Mutating a minibinder against small nuclear ribonucleoprotein E

The target is small nuclear ribonucleoprotein E from Paramecium.

Target sequence: MQHPPYQRKPQKKITQPLHAFFTLFTEKTQLEIWLVENDNLRIQGKLAGFDEYLNLVLDRAVEYDRKTKATKELGKILLKGENIVLVRTLEDVKL

Starting binder sequence: MKKRYLGFEDFNGFLYIYNVDENGKPLPGPPILINYSLIKKIYENPKKLKEVFELFDKEISKEFIKKLEEILQ

Co-folded model of the target and the binder:
């Protein structure tokens, strides 16, 4: 069978969510996570892994209490996607 | 100065939000992801909605609010 004239997908989206997450992962971008159960806490850490349910592994994670302004070092943690309200970055992404 | 707009995609139960130009072409910049199951709670909580709203520039925030209202219809 000869090659069809359209050998690749008609469209390639650079901002596909998976590609964006791989960039955050490979650059170990510092993230901030907002939690379902405790609005005063923010989890901040470097993205070290993720899956299709947005369960996240963070390295050098810190728990920041917005009320007391205290921080607590957590090390390496797993956050289940069901407990995550919002994910954002804390620094300009190097892209 | 280039004007920025928002793009929206579904990503595994999260609303994936990213920057685009006036033609819908993706622009560089980190995305924001919001849990779809919590969008109603966010929209109905004025304090929480304000906190999320303030992650966006004033003009872009209107696009965000419109998207949330669309989802909740």
């Amino acid at each position: 069978m000869q090659h069809p004239p359209y050998q690749r997908k008609p469209q390639k989206k650079i901002t596909q969510p998976l590609h964006a997450f791989f960039t955050l992962f490979t650059e170990k971008t510092q993230l901030e996570i907002w939690l379902v159960e405790n609005d005063n806490l923010r989890i901040q850490g470097k993205l070290a892994g993720f899956d299709e349910y947005l369960n996240l592994v963070l390295d050098r994670a810190v728990e920041y209490d917005r009320k007391t302004k205290a921080t607590k070092e957590l090390g390496k943690i797993l956050l289940k996607g069901e407990n995550i309200v919002l994910v954002r970055t804390l620094e300009d992404v190097k892209l | 100065m280039k004007k920025r707009y928002l793009g929206f995609e579904d990503f595994n139960g999260f609303l994936y939000i990213y920057n685009v130009d006036e033609n819908g072409k993706p622009l560089p910049g980190p995305p924001i992801l919001i849990n779809y199951s919590l969008i109603k709670k966010i929209y109905e909580n004025p304090k929480k909605l304000k906190e999320v709203f303030e992650l966006f520039d004033k003009e872009i925030s209107k696009e965000f609010i419109k998207k949330l209202e669309e989802i909740l219809q």

All structures and binding changes here are computed predictions, not measurements.

Variant 1. What do N12S, N35S, L38V and E51Y do to the starting binder? Its N12 hydrogen-bonds to target E52, N35 to target I84 and V85, and L38 touches V85. Binder E51 forms salt bridges with target R42 and R66.

Prediction: Binding is greatly reduced, so the starting design remains the parent, the best design so far and the base for further mutations. S35 loses the hydrogen bond to the target's I84 backbone, and Y51 gives up the salt bridges while bonding to target N40. These polar losses probably outweigh the gains.

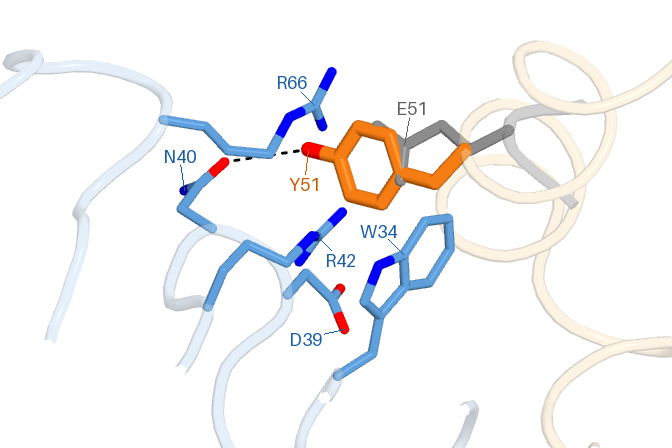
Binder mutation E51Y beside target W34, D39, N40, R42 and R66, with the old side chain gray, the new one orange and target residues blue. Throughout, dashed lines are the polar contacts of just the one model drawn; the text counts only contacts that most of the models share.

Variant 2. How does the binder fare with Y16W, I32A, I34V and E51R? Y16 rests on target P17 and A20, both isoleucines touch target L86, and E51 pairs with target R42 and R66.

Prediction: The set is expected to hurt badly. No reliable bound structure emerges, so contacts cannot explain the result, though putting arginine near the target's arginines could cause repulsion.

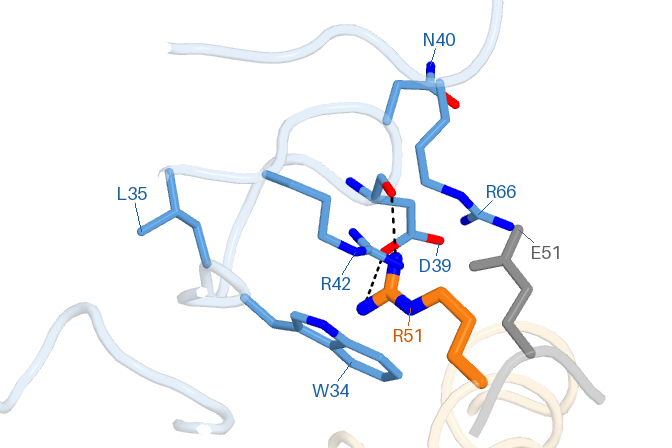
Binder mutation E51R with target W34, D39, R42 and R66.

Variant 3. What follows from N12Y, Y18H, L33I and L55F? N12 meets target E52, Y18 has no steady partner, L33 lies against target F21 and V87, and L55 sits among target W34, L86 and R88.

Prediction: Computed binding is sharply reduced. I33 keeps its partners and Y12 reaches target L18, but the hydrogen bond to target E52 disappears. Binder F55 and V52 both lose target L86, suggesting that the ring fits poorly on the binder's second helix.

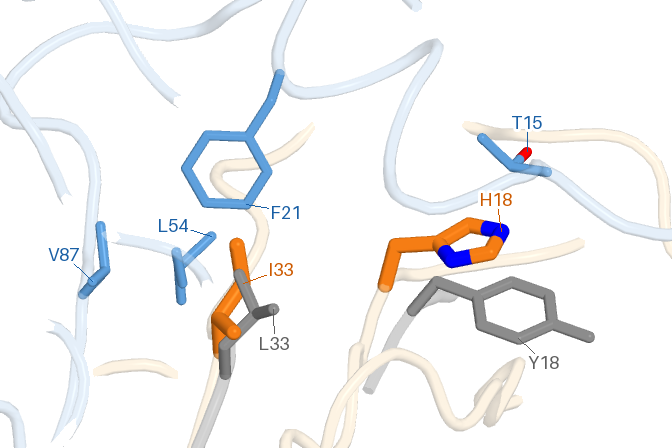
Binder mutations L33I and Y18H with target T15, F21, L54 and V87.

Variant 4. Do I32V, K48I and L55M help or hurt? I32 touches target L86, K48 touches target W34 and forms a salt bridge with target D39, and L55 contacts target W34, L86 and R88.

Prediction: They are expected to hurt. V32 and M55 keep the same neighbours, but I48 cannot form the salt bridge, and binder V52 slips off target L86. Either loss could contribute.

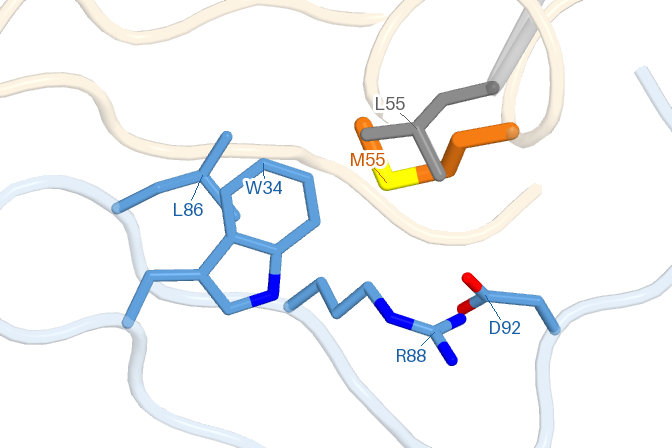
Binder mutation L55M among target W34, L86, R88 and D92.

Variant 5. What happens with F11M, Y18L and K48Y? F11 nestles among target P17, L18, F21 and L54, Y18 makes no lasting contact, and K48 meets target W34 and D39.

Prediction: Modelled binding is reduced, and the binder shifts. M11 no longer reaches target F21 or L54, while Y48 loses W34 and the salt bridge. Flexible methionine may fill this hydrophobic patch less well than a phenyl ring.

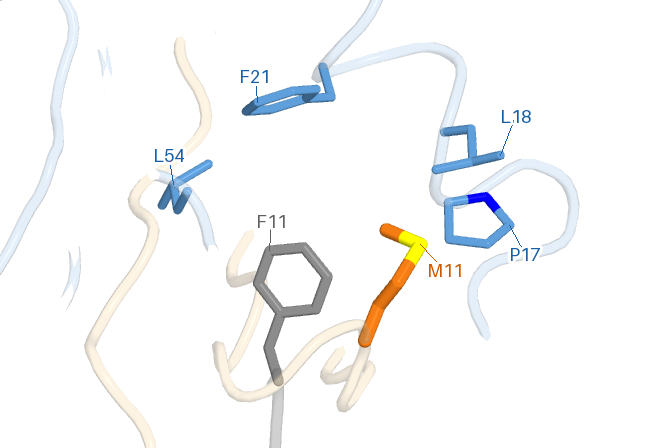
Binder mutation F11M against target P17, L18, F21 and L54.

Variant 6. What does Y16F do alone? The tyrosine, on the binder's second strand, lies against target P17 and A20.

Prediction: Binding is improved in the model, and this variant becomes the parent. F16 keeps those contacts and adds target Q16, while binder P26 and P31 reach target Q16 and T89, respectively. Removing the hydroxyl may let this region settle closer.

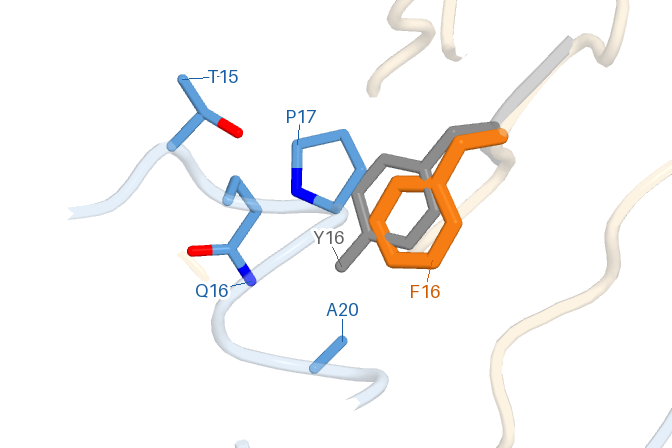
Binder mutation Y16F beside target T15, Q16, P17 and A20.

Variant 7. How do the smaller side chains of N12A, F16V, Y18N and L55V perform? N12 bonds to target E52, F16 covers target Q16, P17 and A20, Y18 also touches Q16, and L55 meets target W34, L86 and R88.

Prediction: Expected binding is greatly reduced. The binder moves, and although A12 finds target Y53 and L54, V16 has no steady contact and V55 loses L86. Removing so much hydrophobic bulk probably loosens the fit.

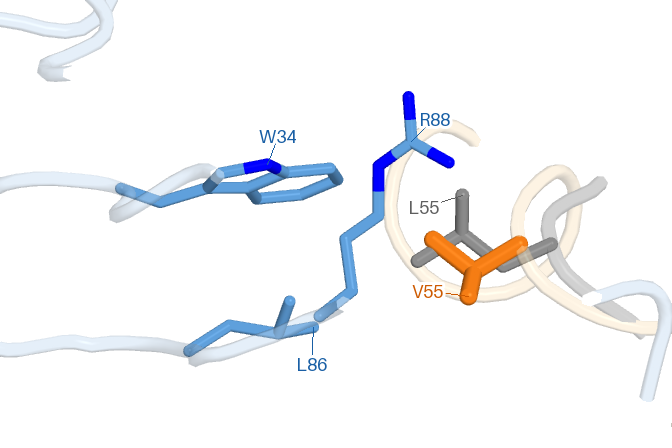
Binder mutation L55V with target W34, L86 and R88.

Variant 8. What comes of Y18L, E51Q, V52I and L55V? Y18 touches target Q16, and E51 pairs with target R42 and R66. V52 and L55 share target W34 and L86, with L55 also reaching target R88.

Prediction: Together they are expected to hurt considerably. In a shifted complex, Q51 exchanges salt bridges for hydrogen bonds to target D39 and R42, L18 meets target L95, and V55 retains only W34. The shorter reach of valine is a plausible contributor.

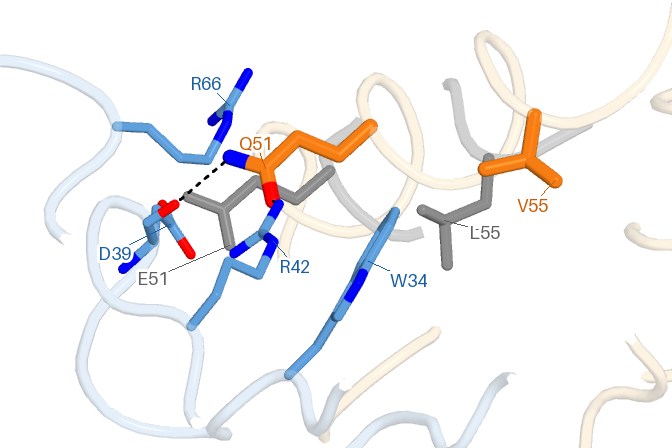
Binder mutations E51Q and L55V near target W34, D39, R42 and R66, with the old binder laid onto the new pose.

Variant 9. What is the effect of F16I, P31I, L33I and L55Y? F16 touches target Q16, P17 and A20; P31, target T89 and V93; L33, target F21 and V87; and L55, target W34, L86 and R88.

Prediction: Computed binding is reduced. I31 gains backbone hydrogen bonding with target T89, and Y55 bonds to R88. However, Y55 loses L86 and I16 keeps only A20, so lost packing may outweigh the new bonds.

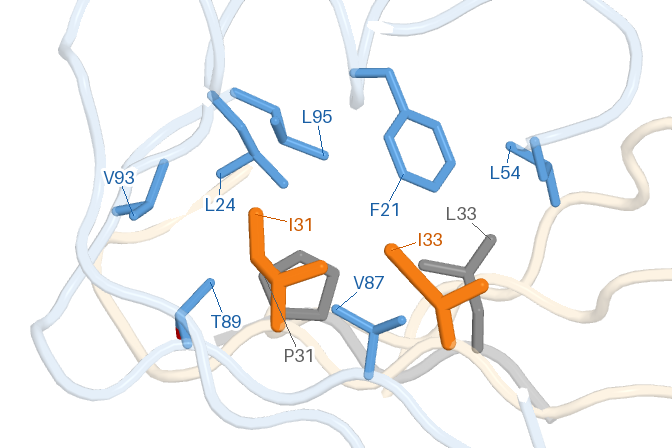
Binder mutations P31I and L33I with target F21, V87, T89, V93 and L95.

Variant 10. Where do P28D, L55F and K67E lead? P28 grazes target V93, L55 contacts target W34, L86 and R88, and K67, on the third helix, has no regular partner.

Prediction: Modelled binding is strongly reduced. D28 meets target K94, E67 forms a salt bridge with target R8, and F55 keeps leucine's neighbours. Binder V52 loses target L86, as it did with F55 before, but the contacts do not readily explain so large a drop.

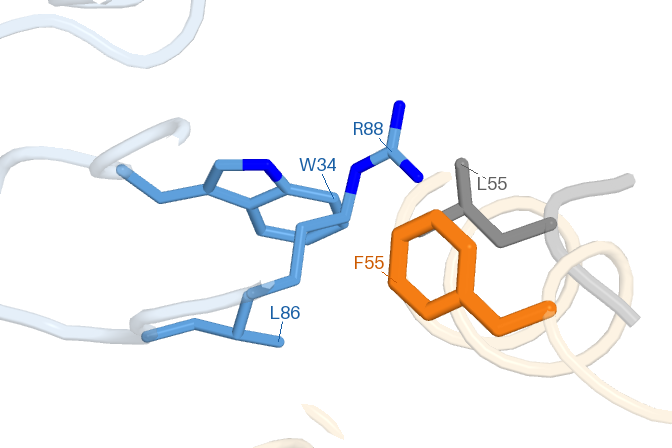
Binder mutation L55F among target W34, L86 and R88.

Variant 11. What if the parent takes N12M, F16Y and L38M? N12, in a loop, bonds to the backbone of target E52. F16 touches target Q16, P17 and A20, and L38, on the first helix, touches target V85.

Prediction: The combination is expected to help and becomes the parent, restoring tyrosine at 16. M12 trades the hydrogen bond for contact across target D51, E52 and L54, M38 adds target V36, and binder N35 gains a bond to the backbone of target G81. The methionines' longer reach may explain the gain, though neither is tested alone.

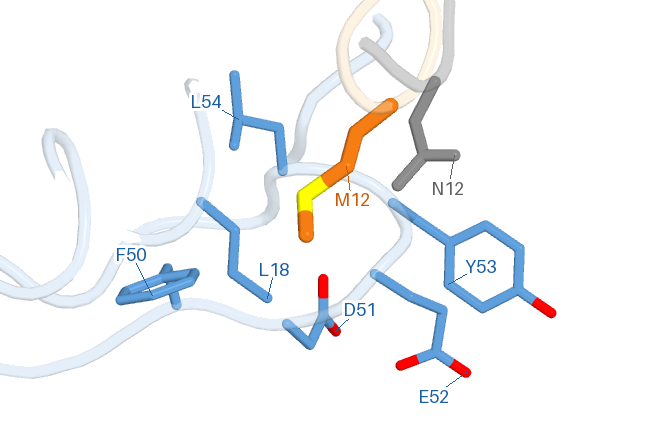
Binder mutation N12M beside target D51, E52, Y53 and L54.

Variant 12. What does P28D do by itself? In this parent, the loop proline has no steady contact with the target.

Prediction: Computed binding is essentially unchanged, and the mutation is not kept. D28 only brushes target K94, probably too loosely for the opposite charges to matter.

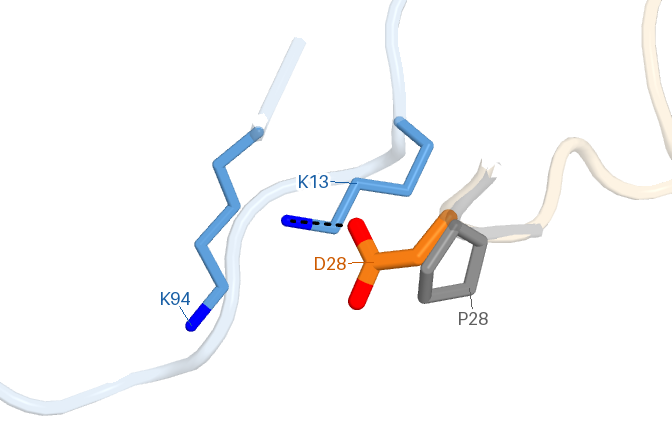
Binder mutation P28D with target K13 and K94.

Variant 13. How does L33R alone affect the complex? L33, on the third strand, lies against target F21 and V87 and pairs with the V87 backbone.

Prediction: It is expected to hurt severely. R33 holds on to V87 but loses F21, and the binder shifts, pulling its F11 off target F21 and L54 and its M12 off L54. A charged side chain apparently disrupts this hydrophobic cluster even when backbone pairing survives.

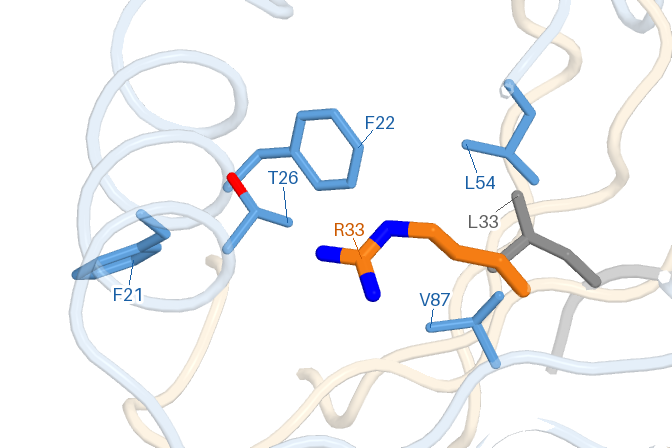
Binder mutation L33R near target F21, L54 and V87.

Variant 14. What results from F11M, I32F and N35W? F11 contacts target P17, L18, F21 and L54, I32 touches target L86, and N35 hydrogen-bonds to the backbone of target G81, I84 and V85.

Prediction: Expected binding is much reduced. W35 loses those bonds and lies against target F21, L54, I84 and V87. The binder shifts, with F32 adding target R88 and M11 left skimming the surface. Tryptophan seems a poor substitute for asparagine's compact hydrogen bonding.

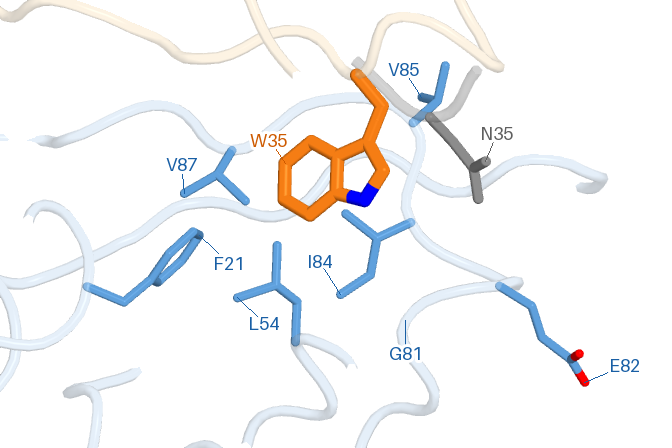
Binder mutation N35W with target F21, L54, G81, I84, V85 and V87.

Variant 15. Do Y16Q, K25A, P26D and L55A help or hurt? Y16 rests on target P17 and A20, K25 grazes target K13, P26 touches target I14, and L55 meets target W34, L86 and R88.

Prediction: They are expected to hurt a great deal. Q16 retains only P17, A55 retains only W34, and the mutated loop residues make little contact. Lost nonpolar surface is a likely cause.

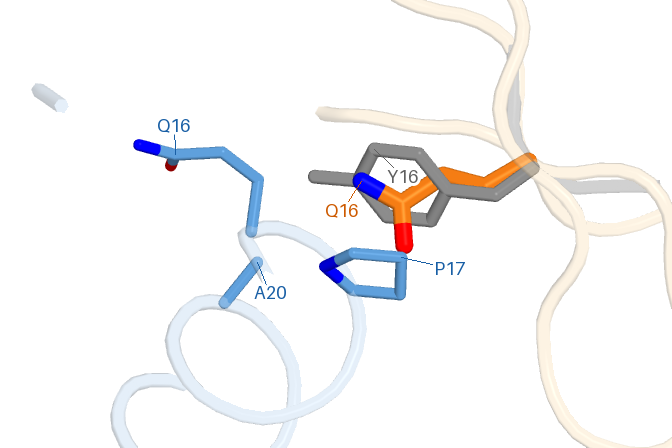
Binder mutation Y16Q beside target Q16, P17 and A20.

Variant 16. How does the binder respond to P28D, P30G, P31I and M38E? P28 has no steady partner, P30 touches target T89, P31 skims target V87 to T89, and M38 contacts target V36 and V85.

Prediction: Modelled binding is improved, making this the parent. I31 hydrogen-bonds through its backbone to target T89, D28 touches target K94 and bonds to the backbone of target L95, and E38 keeps methionine's neighbours. Binder Y16 also gains a bond to target Q16. Proline lacks a backbone NH, so replacing it at 31 plausibly extends the strand pairing, though no mutation can be credited alone.

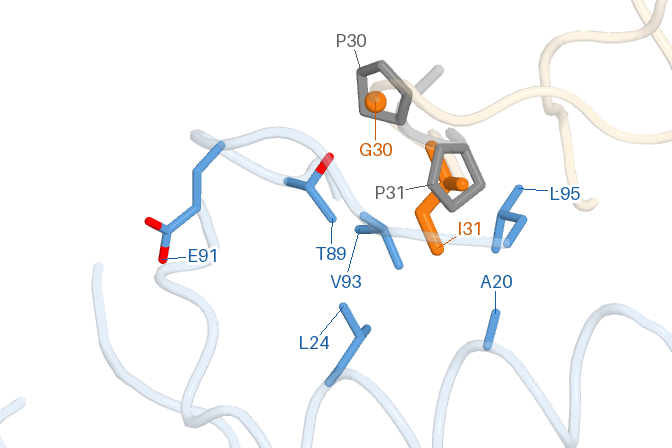
Binder mutations P31I and P30G with target T89, E91, V93 and L95.

Variant 17. What do E9L, Y16F, D28E and E51Q bring? E9 touches target P17, Y16 meets target Q16, P17 and A20, D28 engages target K94 and L95, and E51 pairs with target R66 near the like-charged target D39.

Prediction: Computed binding is about unchanged, and the parent stays. L9 keeps P17, F16 lies on target A20 and F21, E28 approaches target D92, and Q51 hydrogen-bonds to target D39 and R42. Gains and losses may cancel, and the earlier benefit of Y16F need not transfer to a parent whose tyrosine makes a hydrogen bond.

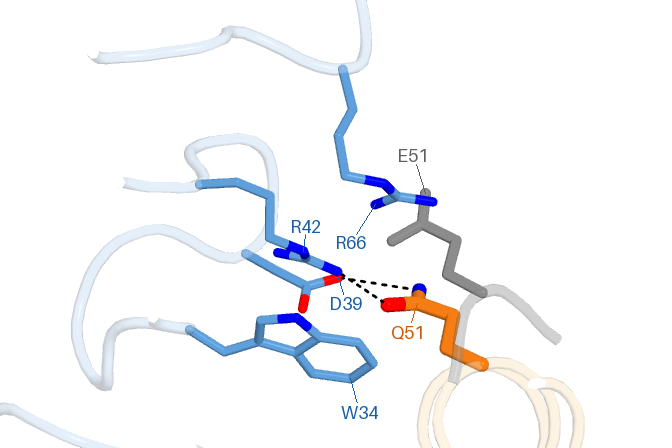
Binder mutation E51Q among target W34, D39, R42 and R66.

Variant 18. What happens with F11M, D28E, G29Q and K48R? F11 sits among target P17, L18, F21 and L54, D28 and G29 bond to the backbone of target L95 and V93, respectively, and K48 meets target W34 and D39.

Prediction: The set is expected to hurt. M11 loses L18 and L54, the loop's bonds to L95 and V93 vanish, and R48 keeps the D39 salt bridge but leaves W34. The cost may be spread across these sites.

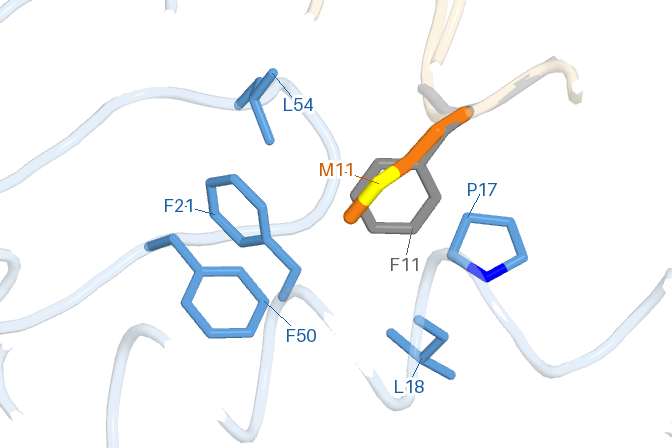
Binder mutation F11M with target P17, L18, F21, F50 and L54.

Variant 19. How do F11W, Y16E and I34V fare? F11 touches target P17, L18, F21 and L54, Y16 covers target Q16, P17 and A20, and I34 rests on target L86.

Prediction: Modelled binding is reduced. V34 keeps L86, W11 reaches target F50 but leaves P17 and L18, and E16 makes only glancing contact. Poorer coverage of this target helix is a likely reason.

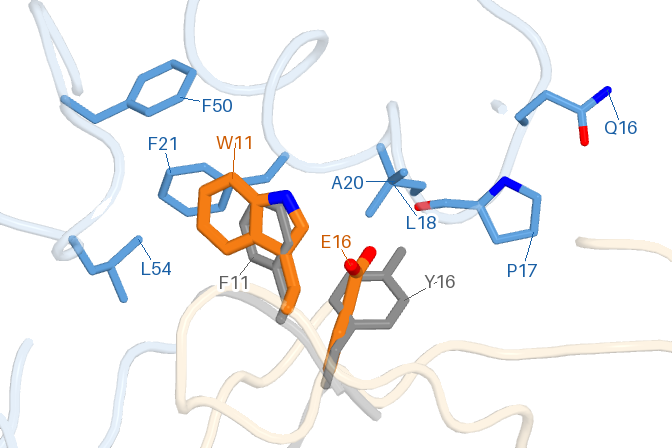
Binder mutations F11W and Y16E with target Q16, P17, L18, A20, F21, F50 and L54.

The best design is variant 16, whose predicted binding is greatly improved over the start. It carries N12M, P28D, P30G, P31I and L38E.

Final binder sequence: MKKRYLGFEDFMGFLYIYNVDENGKPLDGGIILINYSEIKKIYENPKKLKEVFELFDKEISKEFIKKLEEILQ

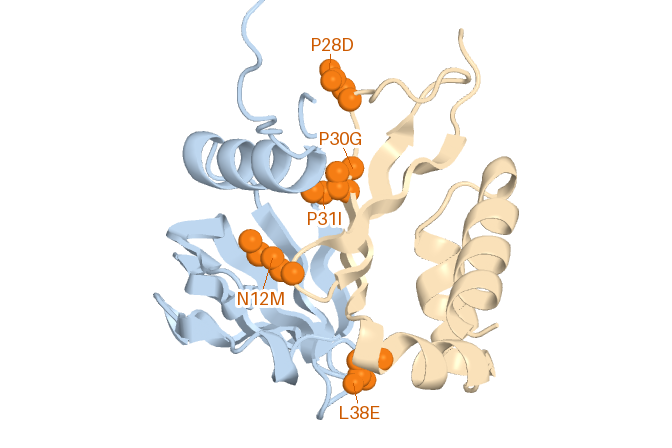
The whole final complex, with the target pale blue, the binder pale orange and side chains that differ from the start as orange spheres.

The predictions favor a binder whose backbone pairs with target V85, V87 and T89, with hydrophobic side chains alongside. On the binder, that means isoleucine at 31, isoleucines at 32 and 34 against target L86, leucine at 33 against target F21, and asparagine at 35 to bond to the target backbone. Binder D28 and G29 extend the hydrogen bonding along the target's tail, although P28D alone makes little difference.

Around target P17, F21 and L54, the predictions favor phenylalanine at binder position 11, methionine at 12, and tyrosine or phenylalanine at 16. Around target W34 and L86, they favor binder V52 and L55, flanked by K48 facing target D39 and E51 facing the target's arginines, where glutamine may also serve.

The clearest thing to avoid is arginine at binder position 33, which sharply reduces predicted binding by itself. Every variant that replaces F11, N35, K48 or L55, or removes the ring at 16, also fares worse, but those mutations always come with others, so their individual costs remain inferences.